A binder for the CdiI immunity protein domain-containing protein from Micromonospora has to satisfy two kinds of chemistry at once. The site mixes aromatic rings and leucines, which prefer to be buried, with charged and polar side chains that need either water or a suitable partner.

The target sequence: MPFETLTYLAQWFHQDYDLLAPTPADLVRDFLATEEPQTVEELRRDLDQLAATDPTEEEVRALWLDHARSSYDPVQHGSSYLEWIRQIREIVAAGS

The starting design, a 94-residue minibinder: SKAEELYLILKLIYDKLSERIDNLDESEINIVMAMIKIAKLAIKGDPEFEKIEKMLEELLEMVKNIEISNKEQIETVLEKLEEMLKEAEEIINQ

Here is the predicted structure of the unmutated complex.
Amino acid sequence: MPFETLTYLAQWFHQDYDLLAPTPADLVRDFLATEEPQTVEELRRDLDQLAATDPTEEEVRALWLDHARSSYDPVQHGSSYLEWIRQIREIVAAGS
Amino acid sequence: SKAEELYLILKLIYDKLSERIDNLDESEINIVMAMIKIAKLAIKGDPEFEKIEKMLEELLEMVKNIEISNKEQIETVLEKLEEMLKEAEEIINQ
């Protein structure tokens, strides 16, 4: 299945995710700090592959919320699904 | 404090597994592993938590190998968490 590692990251954002980290970005940083380098590289590749498809907001929403069943909705927090993906990519790039 | 943060995370894991023991699924196992990894990060390299750090490593391996229909394995994990909660509480009360 495509985007397996991005889906795995999204599962970290379960119903109690906000008790584990101060912000969604901090939880992504925790993921990067705890996962094997190979997993982080797979995440980077998933994000690059997704971006290459030039996705719509609805396509990213479907992946992040419906498929991955994440409990973090960027839109309800004043952002967008595309902006959230860009933010994750920036965090991953800064960690390399 | 680190000990209080650790206790909270361990308690969240314990409560989730206790509540979900009859209906646990693979995504919930991934969530538990994530919480264990966050707990390990919170105490990483701290000599005061060396024993608990080893217990977290053991717990992570137990959870990686869990069969979600095997309630005995889940109960064994819960027993390990109880021991770890006591260890964290002892550090809090120092």
């Amino acid at each position: 299945m495509p985007f397996e590692t991005l889906t795995y990251l999204a599962q970290w954002f379960h119903q109690d995710y906000d008790l584990l980290a101060p912000t969604p970005a901090d939880l992504v940083r925790d993921f990067l700090a705890t996962e094997e380098p190979q997993t982080v590289e797979e995440l980077r590749r998933d994000l690059d592959q997704l971006a290459a498809t030039d996705p719509t907001e609805e396509e990213v929403r479907a992946l992040w919320l419906d498929h991955a069943r994440s409990s973090y909705d960027p839109v309800q927090h004043g952002s967008s699904y595309l902006e959230w993906i860009r933010q994750i990519r920036e965090i991953v790039a800064a960690g390399s | 404090s680190k000990a209080e943060e650790l206790y909270l995370i361990l308690k969240l894991i314990y409560d989730k597994l206790s509540e979900r023991i009859d209906n646990l699924d693979e995504s919930e196992i991934n969530i538990v592993m994530a919480m264990i990894k966050i707990a390990k990060l919170a105490i990483k390299g701290d000599p005061e938590f060396e024993k608990i750090e080893k217990m977290l490593e053991e717990l992570l391996e137990m959870v990686k190998n869990i069969e979600i229909s095997n309630k005995e394995q889940i109960e064994t994990v819960l027993e390990k968490l109880e021991e770890m909660l006591k260890e964290a509480e002892e550090i809090i009360n120092q």

Every structure and binding effect here is predicted by a model, and none is an experimental result. The starting binder meets the target mainly through its second helix, with help from its first. Each mutant carries one substitution and is compared with the incumbent, the best design so far.

## Mutant 1: S27G

Q: What does S27G, which removes a small side chain from the binder's second helix, do?

A: The modelled interface deteriorates sharply. Ser27 only grazes the target's Gln11, yet the mutant cannot be placed reliably. So faint a contact explains little, though glycine may loosen this part of the helix.

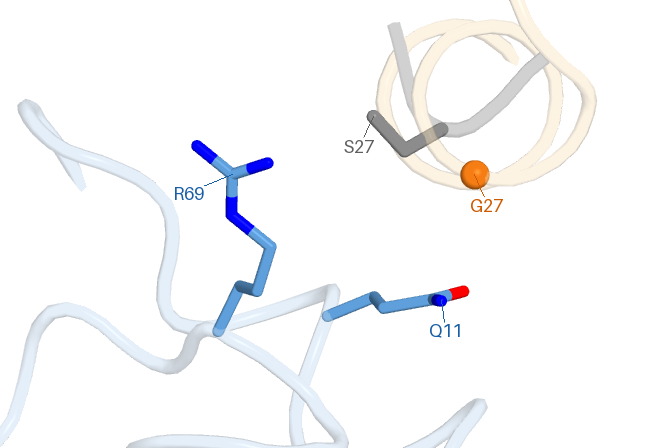
S27G beside Gln11 and Arg69, with the old side chain in gray, the new in orange and target residues in blue. The close-ups each come from a single predicted structure, whose polar contacts are dashed; the text counts only contacts that most of the models share.

## Mutant 2: L12R

Q: How does L12R, a new charge on the first helix, fare?

A: The calculation strongly disfavors it. The binder's Leu12 rests against the target's Leu19, and with arginine no dependable binding arrangement emerges. A charged group probably suits this greasy contact poorly.

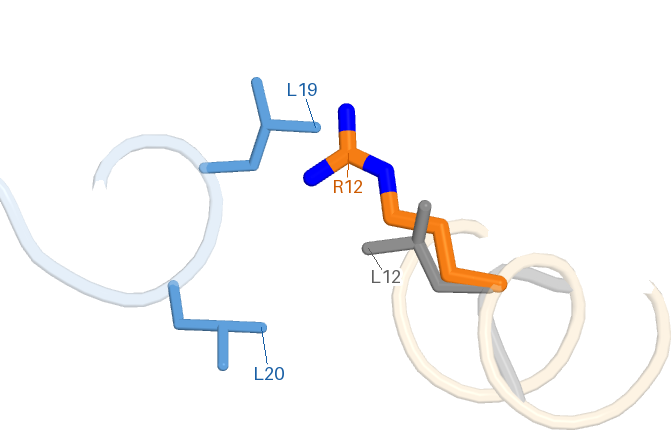
L12R laid onto the earlier design's pose, near target Leu19 and Leu20.

## Mutant 3: I31A

Q: What if I31A trims a side chain on the second helix?

A: The modelled interaction gets much stronger, and this mutant becomes the incumbent. Alanine keeps isoleucine's contact with the target's His14, while the binder's Leu12, Ser27 and Lys37 gain packing against target Asp16, Gln11 and Trp12, respectively. Less bulk seems to let the whole binder settle closer.

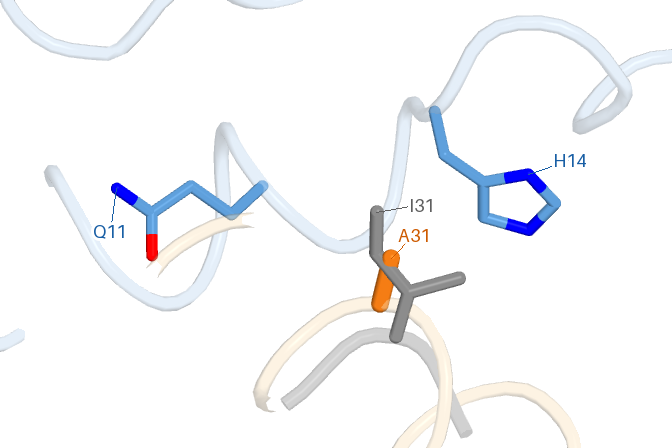
I31A with target Gln11 and His14.

## Mutant 4: A34V

Q: One helical turn along, what comes of A34V?

A: It underperforms badly in silico. The binder's Ala34 lies against the target's Trp12, whereas the valine mutant finds no convincing fit. Branching right beside the backbone may crowd the ring.

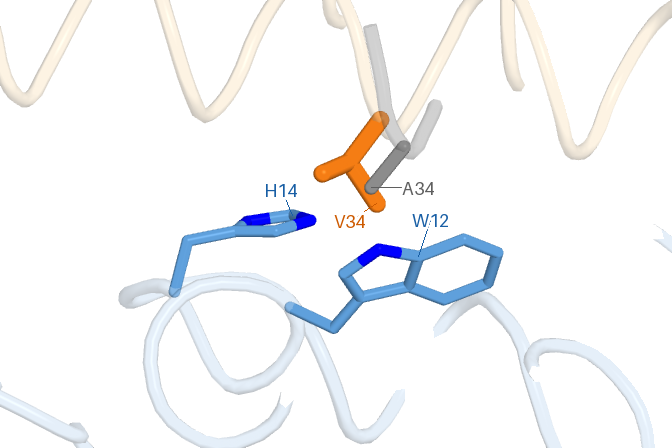
A34V with target Trp12 and His14.

## Mutant 5: M33K

Q: Does M33K, methionine to lysine in the second helix, make a difference?

A: The modelled interface improves, and M33K joins I31A in the incumbent. Neither residue touches the target consistently, so contacts do not explain the gain. Lysine may simply suit a position exposed to water.

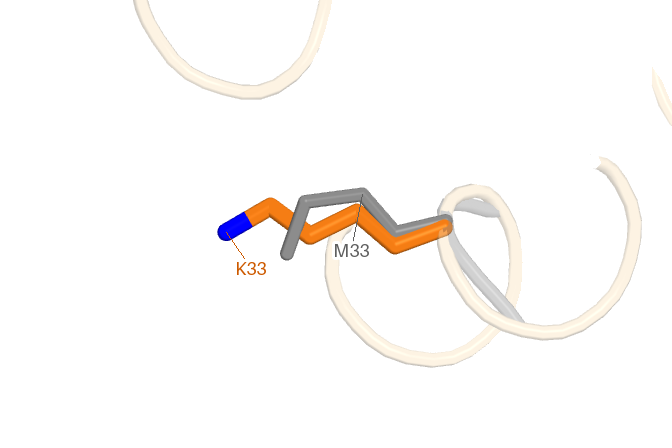
M33K, with no target residue close enough to draw.

## Mutant 6: A31L

Q: How does leucine compare with alanine in A31L?

A: The modelled interaction gets far weaker. Where the binder's Ala31 sits against target His14, leucine leaves the complex without a trustworthy arrangement. Like isoleucine, it is probably too bulky here.

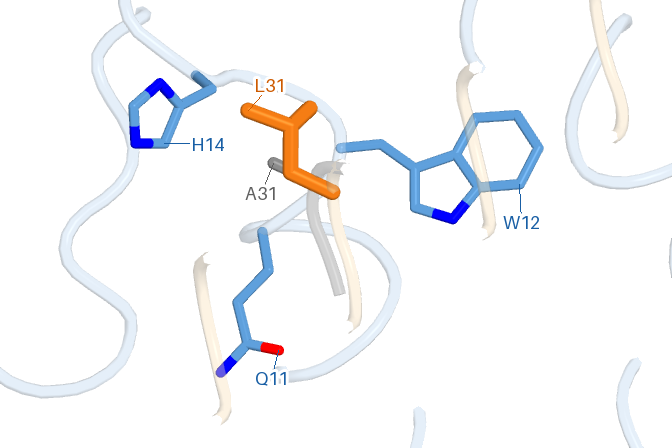
A31L with target Gln11, Trp12 and His14.

## Mutant 7: A34G

Q: What happens when A34G takes a methyl group off the second helix?

A: The calculation favors it, so the incumbent now carries I31A, M33K and A34G. Alanine presses on the target's Trp12, while glycine hardly reaches it. Giving the ring room may be worth more than the contact.

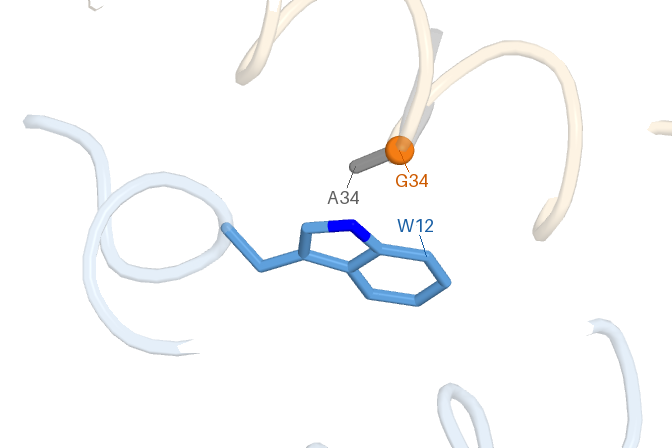
A34G with target Trp12.

## Mutant 8: M35S

Q: Can a short polar residue stand in for methionine in M35S?

A: This mutant underperforms in silico. On the second helix, Met35 lies across the target's His14 and Leu20. Serine hydrogen-bonds to His14 but loses Leu20, and new contacts from the binder's Ile38 to target Leu27 and Asp30 apparently do not compensate.

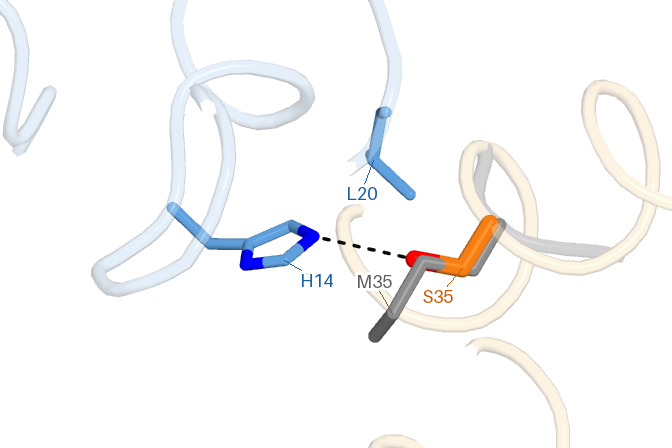
M35S with target His14 and Leu20.

## Mutant 9: G34Y

Q: What about G34Y, an aromatic ring in place of glycine?

A: The modelled interface deteriorates. Glycine only brushes target Trp12, while tyrosine contacts Trp12, His14, Leu20, Leu27 and Asp30, hydrogen-bonding to the last. However, the binder's Asn30, Lys37 and Ile38 lose packing against target Gln11, Glu35 and Trp12, respectively. The ring seems to win its contacts at its neighbors' expense.

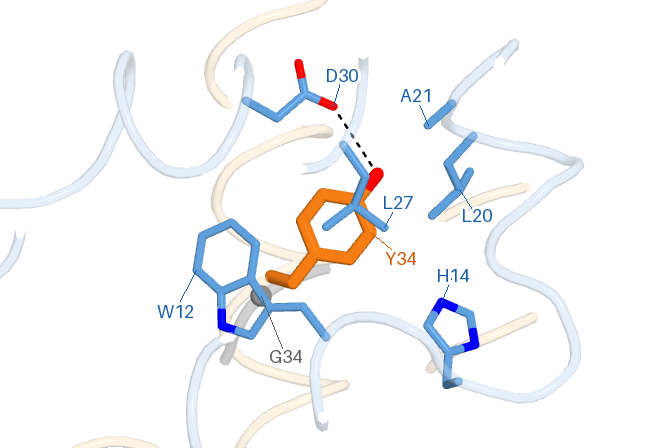
G34Y among target Trp12, His14, Leu20, Ala21, Leu27 and Asp30.

## Mutant 10: L12G

Q: Back on the first helix, what is the effect of L12G?

A: It is heavily disfavored by the calculation. The binder's Leu12 touches target Asp16 and Leu19, and glycine holds on to neither. This likely removes a hydrophobic support beside the main binding helix.

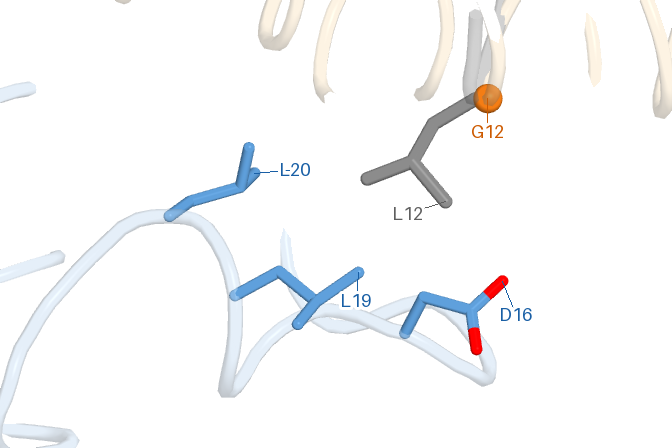
L12G with target Asp16, Leu19 and Leu20.

## Mutant 11: D25N

Q: What follows when D25N neutralizes a charge in a binder loop?

A: The modelled interaction is about the same, and the incumbent stays. Asp25 forms a salt bridge with the target's Arg69, which asparagine merely skims. The bridge appears to add little, perhaps because water competes for both charges.

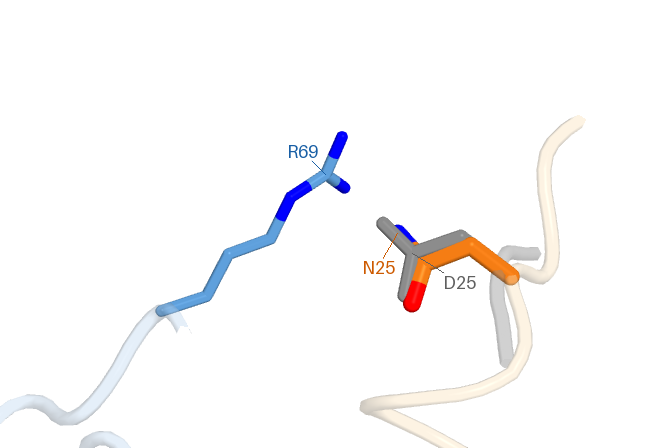
D25N with target Arg69.

## Mutant 12: M35L

Q: How does M35L, one hydrophobic residue for another, turn out?

A: The modelled interface deteriorates markedly. Leucine keeps methionine's contact with target His14 but misses Leu20. The binder's Leu12 also loses target Leu19, and its Ile38 loses Leu20. Methionine's flexible, unbranched chain may fit where a forked one cannot.

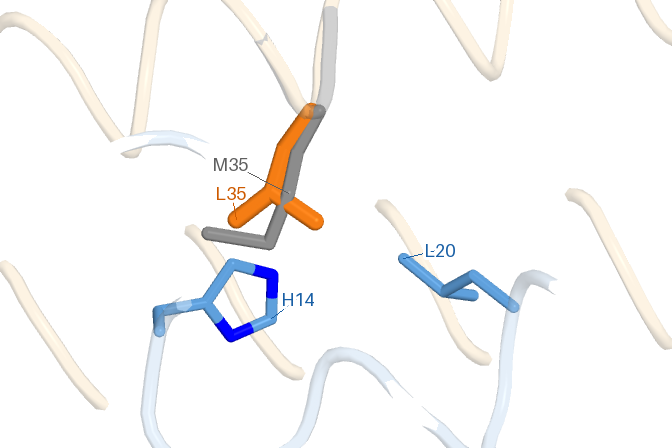
M35L with target His14 and Leu20.

## Mutant 13: I38A

Q: What does I38A, a smaller residue farther along the second helix, bring?

A: A much weaker modelled interaction. The binder's Ile38 spans the target's Trp12 and Leu20, while alanine reaches only Leu20. That probably leaves a gap in the hydrophobic center of the interface.

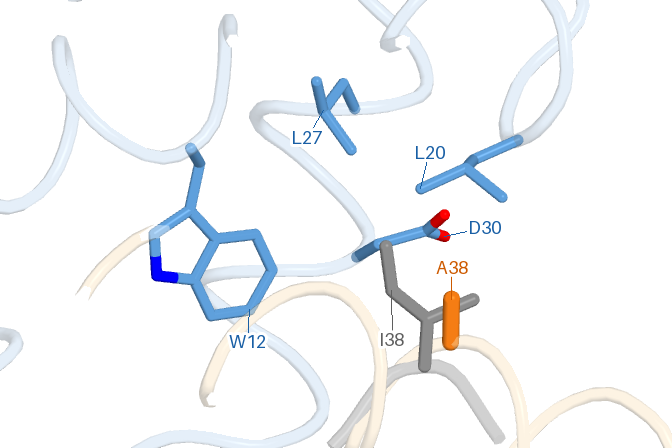
I38A with target Trp12, Leu20, Leu27 and Asp30.

## Mutant 14: K37E

Q: What if K37E reverses a charge on the second helix?

A: The calculation disfavors it. The binder's Lys37 hydrogen-bonds to target Tyr8 and forms a salt bridge with Glu35. Glutamate still lies against target Trp12 and Thr34, but it gives up both polar links and puts a negative charge near Glu35, where repulsion is likely.

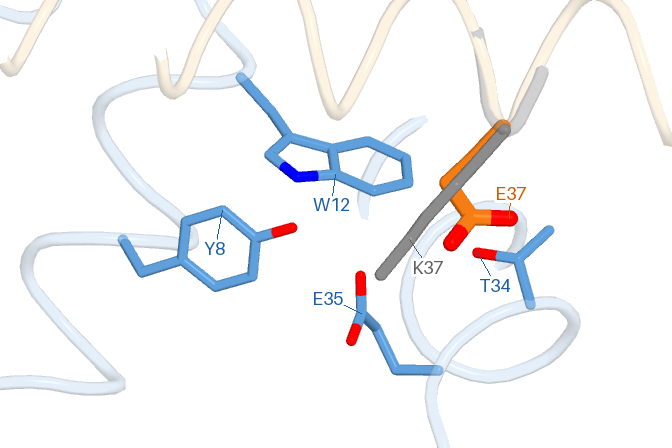
K37E with target Tyr8, Trp12, Thr34 and Glu35.

## Mutant 15: D25Y

Q: How does the binder's loop respond to the aromatic ring of D25Y?

A: The mutant roughly ties with the incumbent in silico and is not kept. Tyrosine leans on the target's Arg69 in place of the salt bridge, which suggests a position that tolerates quite different chemistries.

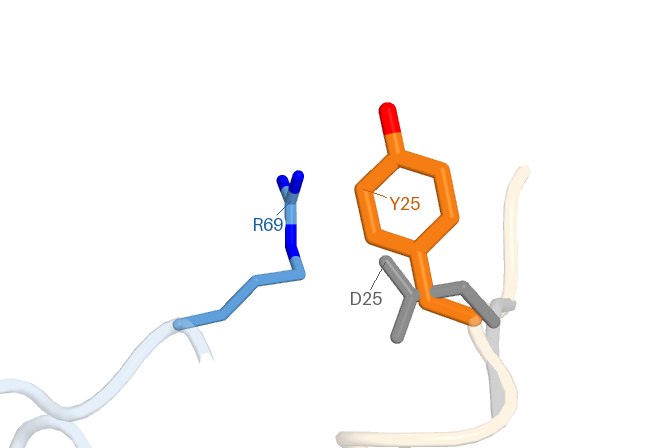
D25Y with target Arg69.

## Mutant 16: K37F

Q: What comes of K37F, which trades a charge for a nonpolar ring?

A: It underperforms by a wide margin in silico. Phenylalanine retains lysine's packing against target Trp12, Thr34 and Glu35, but offers neither the hydrogen bond to Tyr8 nor the salt bridge. Covering Glu35 without pairing its charge is probably costly.

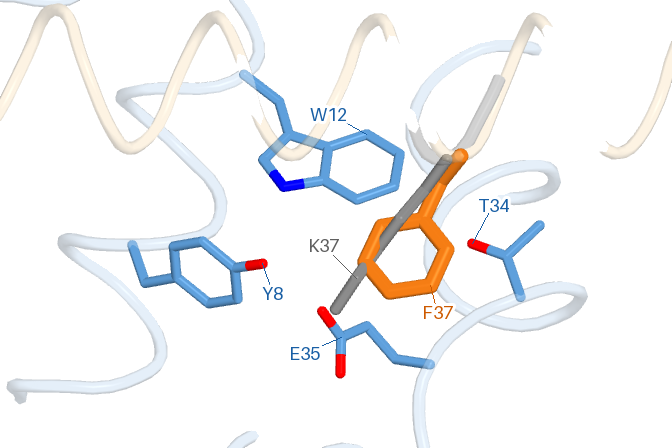
K37F with target Tyr8, Trp12, Thr34 and Glu35.

## Mutant 17: A31P

Q: Where does A31P, a proline in the second helix, leave the design?

A: The modelled interface deteriorates severely. Proline keeps the contact with target His14 and adds Gln11, but the binder's Ser27 loses its own packing against Gln11. The rigid ring, with no backbone amide hydrogen, may distort the helix or its approach.

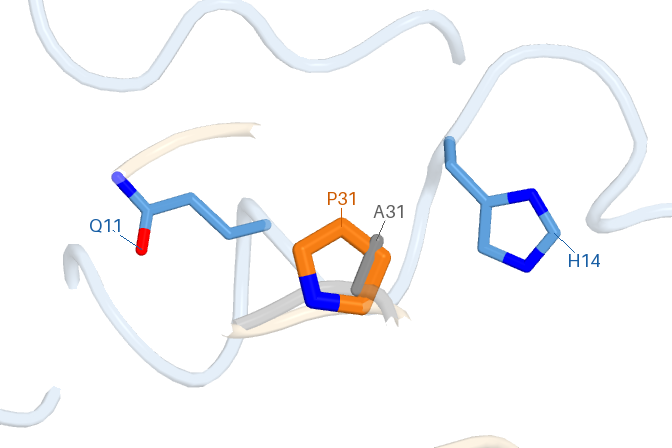
A31P with target Gln11 and His14.

## Mutant 18: S27T

Q: Does the extra methyl group of S27T matter?

A: The calculation has no clear preference, so the binder keeps serine. Both residues touch the target's Gln11, and threonine adds a hydrogen bond to it and a contact with target Arg69. These additions bring no evident predicted gain.

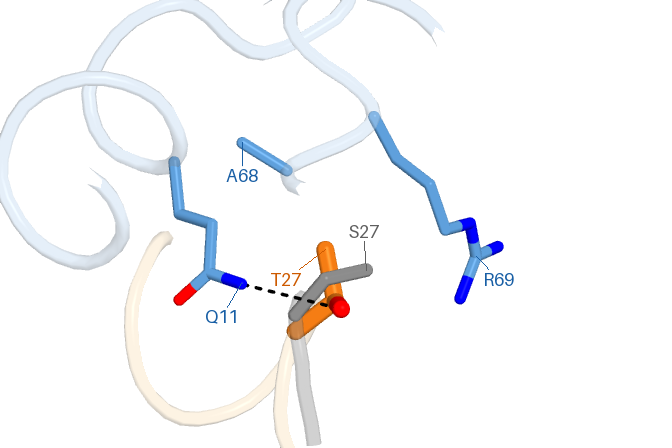
S27T with target Gln11, Ala68 and Arg69.

## Mutant 19: L12P

Q: What does L12P do in the first helix?

A: The modelled interaction becomes much weaker. Leucine's packing against target Asp16 and Leu19 shrinks to a glancing touch on Asp16. Losing that hydrophobic contact is a likely cause, and proline may also strain the helix.

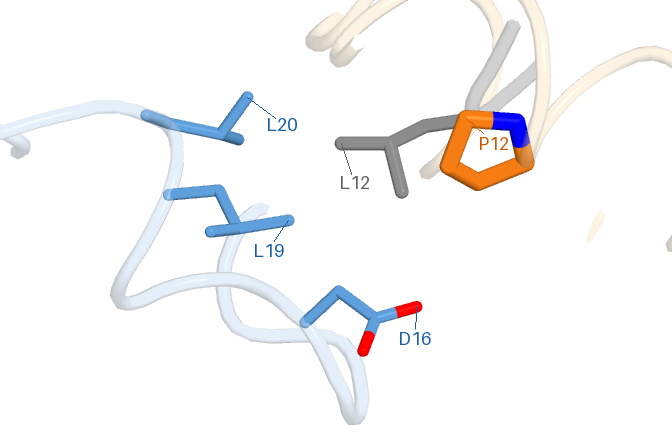
L12P with target Asp16, Leu19 and Leu20.

## What this target wants

The best design carries I31A, M33K and A34G. It far outperforms the starting design in silico, and its interface is predicted with confidence.

Its sequence: SKAEELYLILKLIYDKLSERIDNLDESEINAVKGMIKIAKLAIKGDPEFEKIEKMLEELLEMVKNIEISNKEQIETVLEKLEEMLKEAEEIINQ

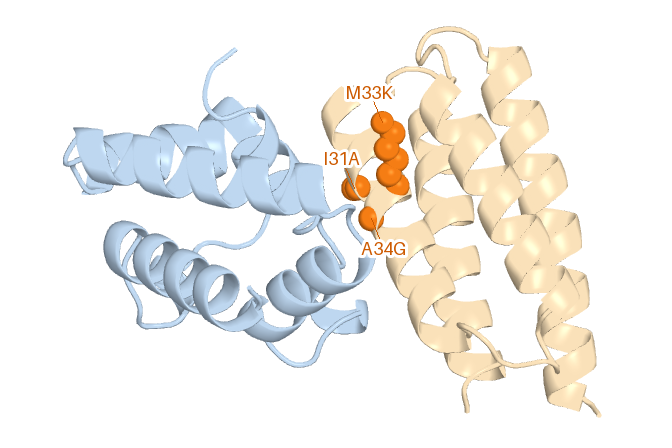
The whole final complex, with the target in pale blue, the binder in pale orange and the side chains that differ from the start as orange spheres.

The predictions favor a helix that covers the target's hydrophobic patch with well-fitted side chains. The binder's Met35 spans target His14 and Leu20, its Ile38 bridges Trp12 and Leu20, and its Leu12 reaches Leu19 from the first helix. Shortening any of these is disfavored, and even leucine is a poor substitute for Met35. At binder position 37 the preference is for lysine, which combines packing with polar links to target Tyr8 and Glu35, over an acidic or aromatic residue.

Facing the target's His14 and Trp12, the predictions favor small residues: alanine at binder position 31 and glycine at 34. Larger residues there are disfavored even when they add contacts, as are proline at 12 or 31, arginine at 12 and glycine at 27. Elsewhere on the binder, position 27 accepts serine or threonine, position 25 does not need its salt bridge, and lysine is preferred to methionine at 33, away from any steady contact.